Fitting a minibinder to a bacterial phosphatase domain

A phenylalanine sits in a surface loop of the phosphotyrosine protein phosphatase I domain-containing protein from Candidatus Desantisbacteria, offering a binder an aromatic ring to pack around. A 70-residue minibinder covering this site was altered by one or two swaps at a time. All structures and binding outcomes described here were computed predictions, not measured results.

Target sequence: MQKILFICTGNTCRSLMAEYLLKKIARENEMGIEVRSAGVSAGINSHIPLLTLMVLEKEGIFPDAHIVTPLNIPLIKWADLILAMENSHVRSILSLVPEAKVFLLTEYTAPRGTRDAASENKEGIPDPFGGSREAYETCLIKIKKCLYQLIEVIK

Starting binder: QSEEAREFIEFLERVMRRFGFEGDEELKERLERVLRMAEDGDDEVYDSILRLYKALVRKYKRAKRERKKQ

The predicted pose of the binder on its target:
């Protein structure tokens, strides 16, 4: 069973979306994977933005039991694969555990032969926090695209 | 502020309809209280919306589990 960890800054938007979307996709495809998420700067008392809940509702996802989780070394070592939303997250993880298998989500899932292609694959997924509903929807769409590409890589 | 809260209240109404809880008087009363909090500009309206969201989802998931046990 492969163990996948998604990382963003606060664990209230991007990495949360990725965790629950991949859990849903994995169930639909009968894949035996274990998925978690955490945030580099997550606060224990942080709450999930309502816009996060609203865009996930459209996907039939209700993360009522999600606990905002600060990144920690046990989680890094638990994971077989760590997928981060920004290059700064990748650097933070490597500073803690230099041997971690951590990659930028958008680069890791990019089709082969596009390594030198669009700069957005090298920048990751922008933080929608404080933004419009459209920003949260765009964030979800980008993550979902990456996750469908991801399941082709890990099948 | 109160306009944003009303959008989230409409979201809760949609969730209630999706889960089939339109006839649940306790949940309806809770929604009415949240609406009044939003109209009054109560600082705690966001926390109340989130708590009600969680209650709706948990009730739905519990009911779904009970059906599968039959």

The ring was the target's Phe62. Nearby lay Asp64 and a helix bearing the hydrophobic Leu50, Leu53 and Met54, plus the acidic Glu57. The binder met this surface with its first and third helices. Each variant was built on the current lead, initially the starting design, and compared with it.

The first variant was R18M, in helix 1. The binder's Arg18 had rested on the target's Phe62 and held Glu57 through a salt bridge and a backbone hydrogen bond. The modelled interface deteriorated. Methionine touched both residues but made neither polar bond, which probably explained the loss, so arginine stayed.

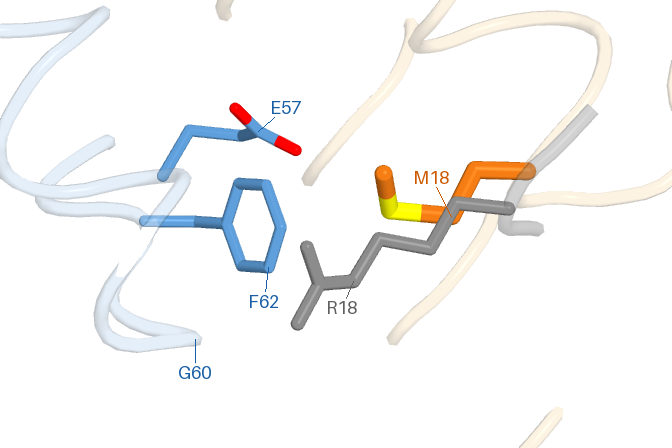
R18M beside the target's Glu57, Gly60 and Phe62, with the old side chain gray, the new one orange and target residues blue. These views use one predicted model apiece and draw its polar contacts as dashes; the discussion ignores those that don't recur across predictions.

F19Y added a hydroxyl to the binder's Phe19, which had packed against the target's Phe62. This variant was less likely to bind, by the model, and was dropped. The tyrosine hydrogen-bonded to the target's Asp64 instead, the binder shifted, and its Arg18 left Glu57 for Asp64. The new bonds apparently did not repay the contacts given up.

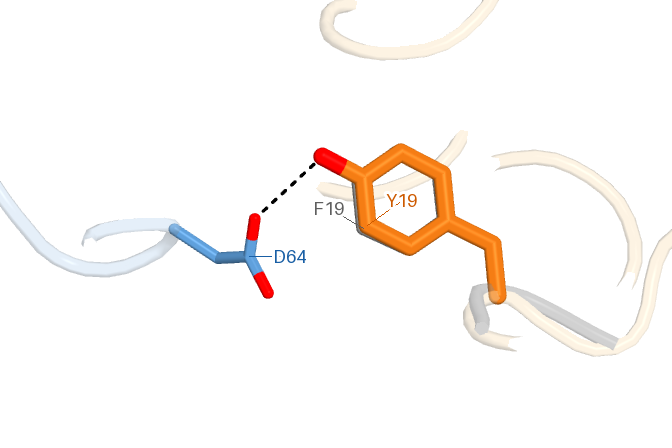
F19Y near the target's Asp64, with the old binder overlaid on the new pose.

Y46M and V57F came together in helix 3. The binder's Tyr46 had touched the target's His47 and Leu50 and bonded to the Ile48 backbone, while Val57 lay against the target's Phe62 and Asp64. The modelled interface deteriorated sharply, and both were discarded. Neither new residue held a steady contact. Phenylalanine may have been too bulky for valine's place, though either swap could have been responsible.

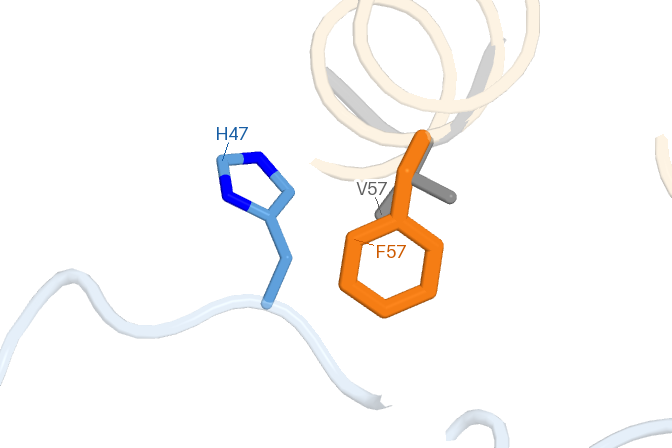
V57F with the target's His47, the old binder superimposed on the new pose.

Y46F removed only the hydroxyl that linked the binder's Tyr46 to the target's Ile48 backbone. By the model, binding was about as likely as before, and tyrosine remained. Phenylalanine merely grazed the target's Leu50, suggesting that the hydrogen bond had contributed little.

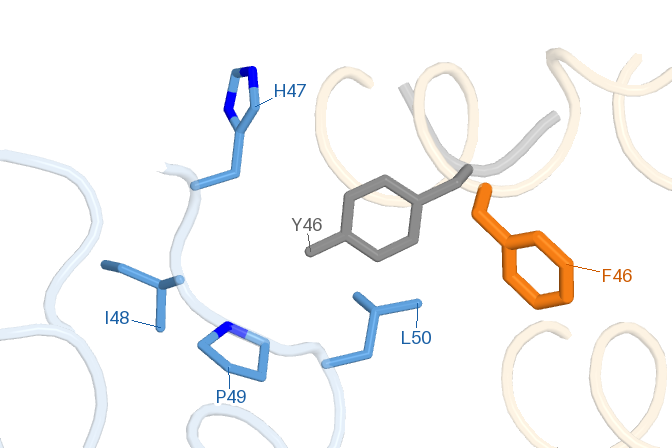
Y46F alongside the target's His47, Ile48, Pro49 and Leu50.

Next came F11L with R14W. The binder's Phe11 had spanned the target's Leu53, Met54 and Glu57, and Arg14 had paired with that same glutamate. The model rated this variant far less likely to bind, and it was set aside. It could not be placed on the target with confidence, leaving no new contacts to interpret. Removing a broad ring and a salt bridge at once may have been too much.

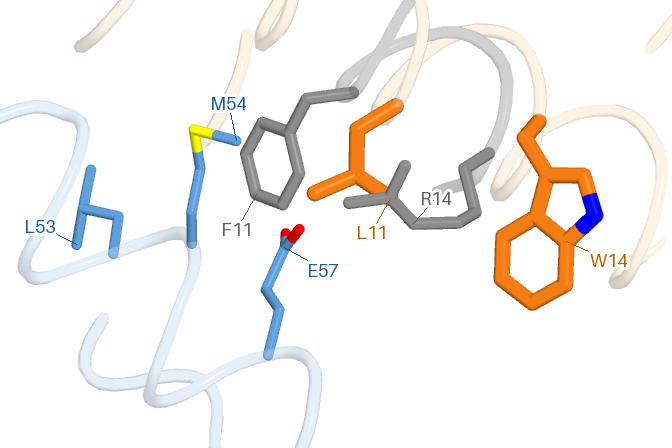
F11L and R14W with the target's Leu53, Met54 and Glu57.

Another variant combined E7F with F19Y. The binder's Glu7 had touched the target's Met54 and formed a salt bridge with Arg133, while Phe19 met the target's Phe62. A large deterioration of the modelled interface ruled the pair out. The new Phe7 kept both neighbours without the charge pairing, and Tyr19 hardly reached Phe62. F19Y had already hurt alone, and losing the salt bridge plausibly added to the cost.

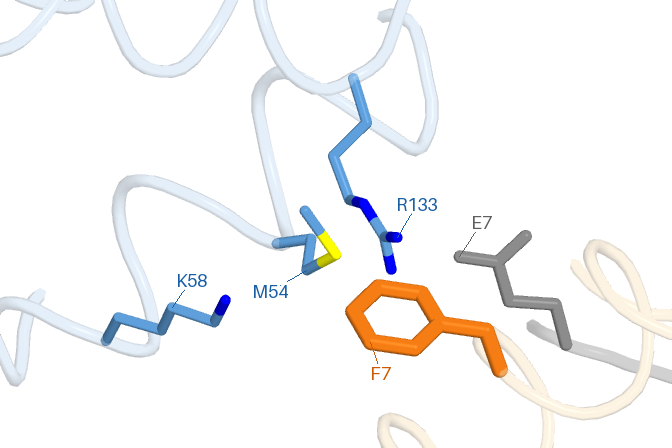
E7F among the target's Met54, Lys58 and Arg133.

F19L and Y53K replaced two binder rings that touched the target's Phe62, with Tyr53 also covering the target's Leu53. The modelled interface deteriorated, and neither swap was kept. The binder shifted, its Leu19 brushing the target's Asp64 and its Lys53 settling on the target's Leu50. Thinner packing around Phe62 was a likely cause.

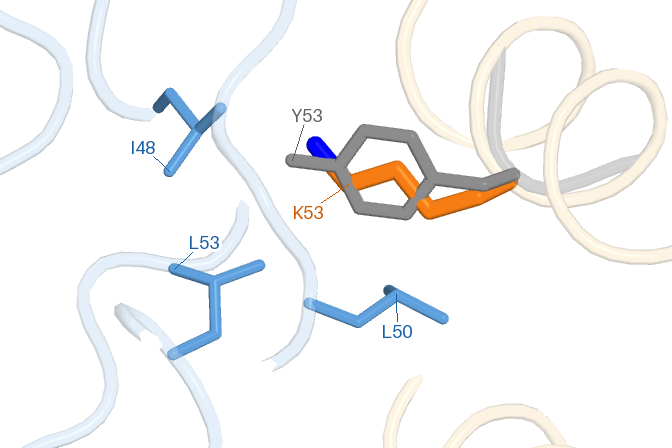
Y53K with the target's Ile48, Leu50 and Leu53, the old binder overlaid on the new pose.

F11I put a branched side chain where the binder's ring had met the target's Leu53, Met54 and Glu57. Binding became less likely, by the model, so the current lead stood. Isoleucine reached Met54 and Glu57 but not Leu53, and the binder's Arg18 lost its backbone hydrogen bond. Branching so close to the main chain may have suited this helical position poorly.

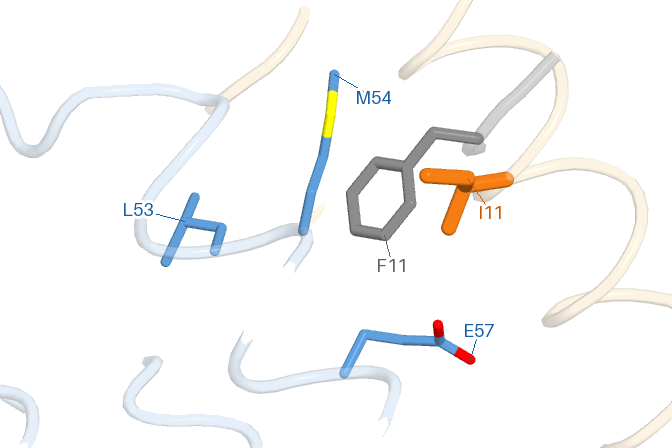
F11I facing the target's Leu53, Met54 and Glu57.

L50Q changed the binder's own Leu50, which had only skimmed the target's His47 and Leu53. The modelled interface held about level, and the swap was not adopted. Glutamine lay against His47 and hydrogen-bonded to the target's Ile48 backbone, perhaps gaining only what it cost to pull an amide out of water.

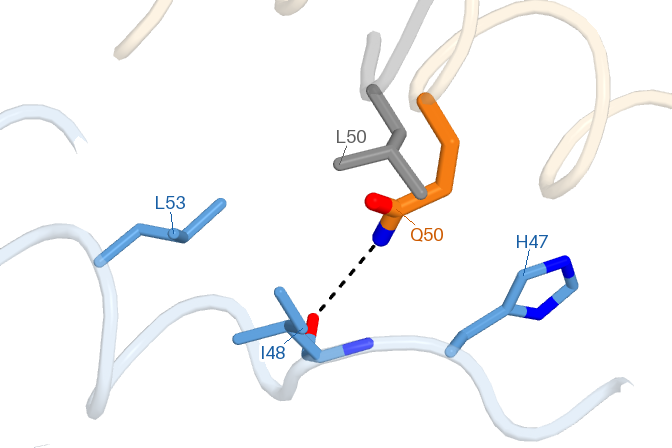
L50Q next to the target's His47, Ile48 and Leu53.

F8R introduced a charge where the binder's Phe8 had covered the target's Leu50 and Met54. The variant was about equally likely to bind, by the model, and phenylalanine stayed. Arginine kept only the Leu50 contact, its long hydrocarbon stem presumably standing in for part of the ring.

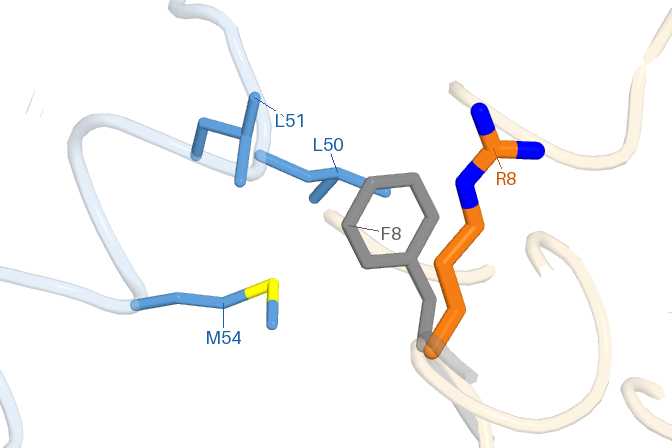
F8R near the target's Leu50, Leu51 and Met54.

Y53L and K54R altered neighbours in helix 3. The binder's Tyr53 had bridged the target's Leu53 and Phe62, whereas Lys54 scarcely met the target's Asp64. The modelled interface deteriorated badly, and both were dropped. Leucine made only glancing contacts, arginine hydrogen-bonded to the target's His47, and the binder's Arg58 and Lys61 lost their salt bridges to Asp64. Loss of the ring was a plausible cause, but it was not tested alone.

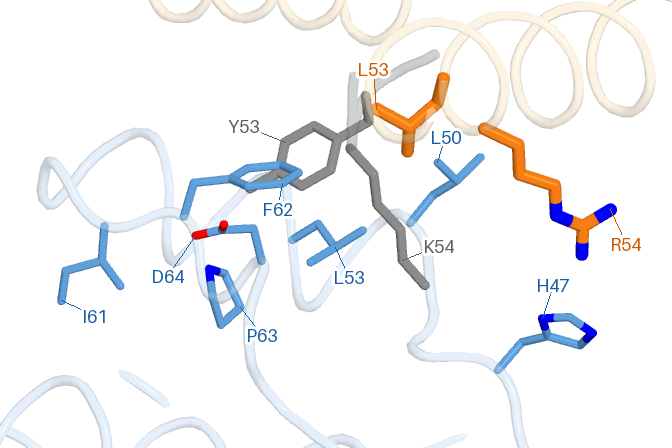
Y53L and K54R with the target's His47, Leu50, Leu53, Ile61, Phe62, Pro63 and Asp64.

V15I and L50Y enlarged two binder residues. Val15 had lightly touched the target's Glu57, and Leu50 had grazed the target's His47 and Leu53. The modelled interface improved, making this variant the current lead. Isoleucine packed against the target's Glu57 and Phe62, while tyrosine met His47 and Ile48 and bonded to the latter's backbone. Both seemed to fill spare room, although their contributions could not be separated.

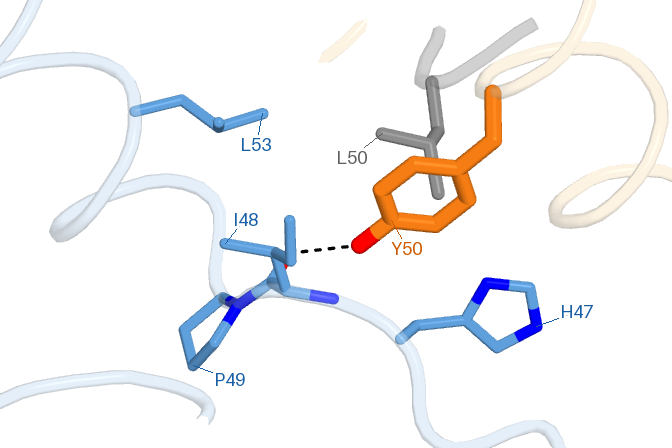
L50Y beside the target's His47, Ile48, Pro49 and Leu53.

On that background came F19L and R58I. The binder's Phe19 had leaned on the target's Phe62, and Arg58 had formed a salt bridge with the target's Asp64. By the model, the result was much less likely to bind, and it was discarded. Leucine still touched Phe62, but isoleucine hardly reached Asp64. The missing charge pair, the missing ring or both could have been to blame.

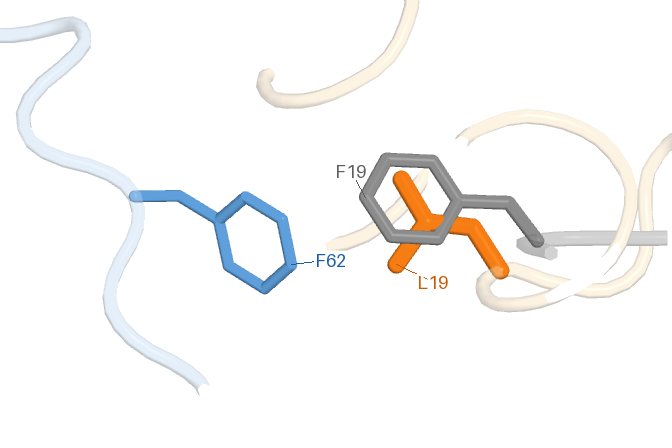
F19L next to the target's Phe62.

K54L replaced the binder's Lys54, which had made only faint contact with the target's Asp64. This variant was more likely to bind, by the model, and became the current lead. Leucine packed against Asp64, and farther off the binder's Glu7 regained its salt bridge with the target's Arg133, which the previous lead had lacked. Lysine had made no salt bridge to Asp64, so a helix-friendly residue that packed closer probably sacrificed little.

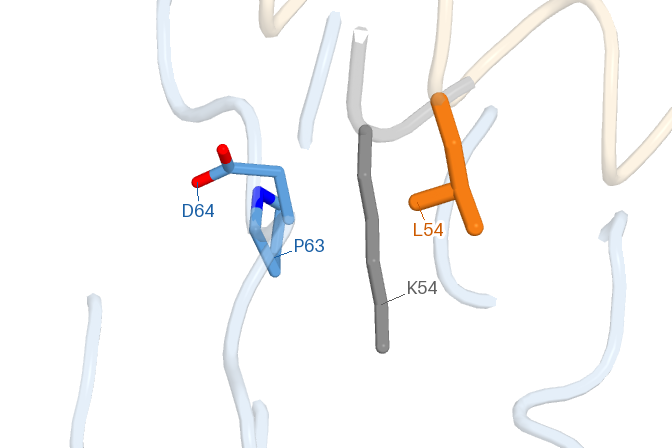
K54L with the target's Pro63 and Asp64.

F11M exchanged the binder's ring over the target's Leu53, Met54 and Glu57 for an unbranched chain. The modelled interface improved, and the swap joined the current lead. Methionine touched Met54 and Glu57, and the binder's Ile15 regained a contact with Glu57 while its Arg18 lost the salt bridge there. Isoleucine at position 11 had touched the same two residues, so contacts alone did not explain the difference. Methionine's flexibility may have helped, as may the swaps adopted in between.

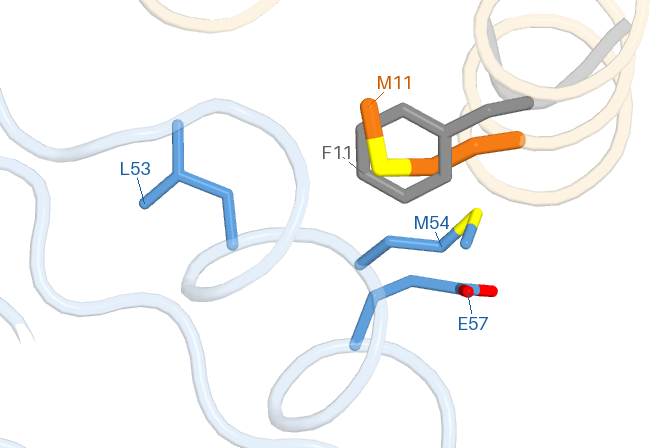
F11M against the target's Leu53, Met54 and Glu57.

R18L was paired with V57Y. In the current lead, both old binder residues touched the target's Phe62, and Val57 also touched its Asp64. The modelled interface deteriorated greatly, and neither swap was retained. Both replacements kept those contacts, and tyrosine added a hydrogen bond to Asp64. However, the binder's Leu54 came away from that aspartate and its Arg58 lost a bond to the aspartate's backbone, hinting that the larger ring crowded its neighbours.

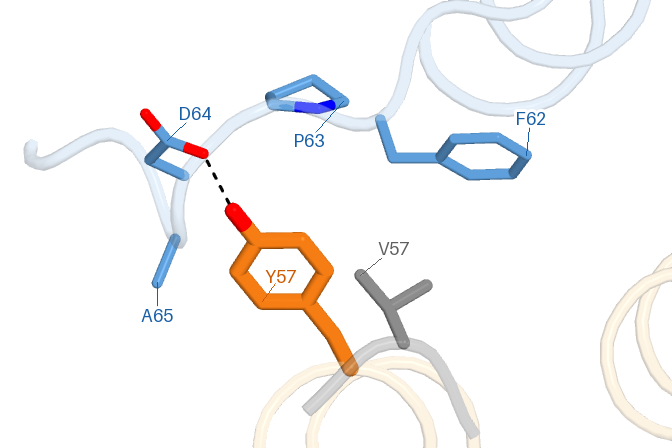
V57Y near the target's Phe62, Pro63, Asp64 and Ala65.

The best design carried F11M, V15I, L50Y and K54L. It was far more likely to bind than the starting design, by the model, and its interface was predicted with confidence.

Final binder: QSEEAREFIEMLERIMRRFGFEGDEELKERLERVLRMAEDGDDEVYDSIYRLYLALVRKYKRAKRERKKQ

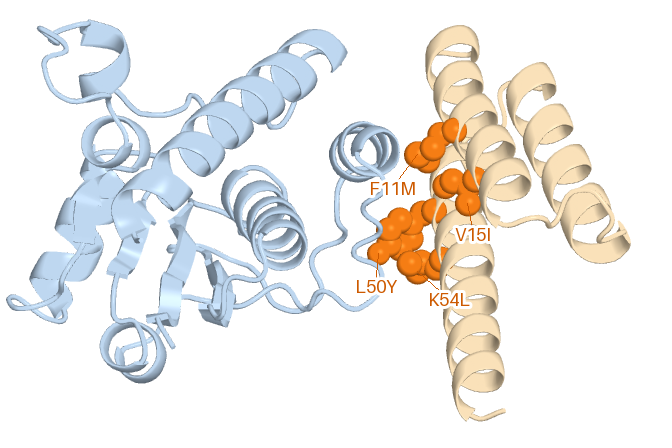
The final complex, with the target pale blue, the binder pale orange and the side chains changed from the start as orange spheres.

The predictions favor a binder that surrounds the target's Phe62, using rings at binder positions 19 and 53, isoleucine at 15, arginine at 18 and a compact valine at 57. Over the target's hydrophobic helix, they favor a flexible methionine at 11, isoleucine at 49 and tyrosine at 50, which ended up against the target's Leu50 and Leu53. Binder positions 8 and 46 were more forgiving, accepting arginine and phenylalanine respectively.

Around that core, the predictions favor matched charges: the binder's Glu7 for the target's Arg133, Arg14 for its Glu57, and Arg58 and Lys61 for its Asp64, with the binder's Leu54 packed alongside. They argue against isoleucine at 11, methionine at 18 and tyrosine at 19. On the weaker evidence of paired swaps, they also disfavor a large ring at 57, removing the rings at 19 and 53, and trading those charge pairs for hydrophobic side chains.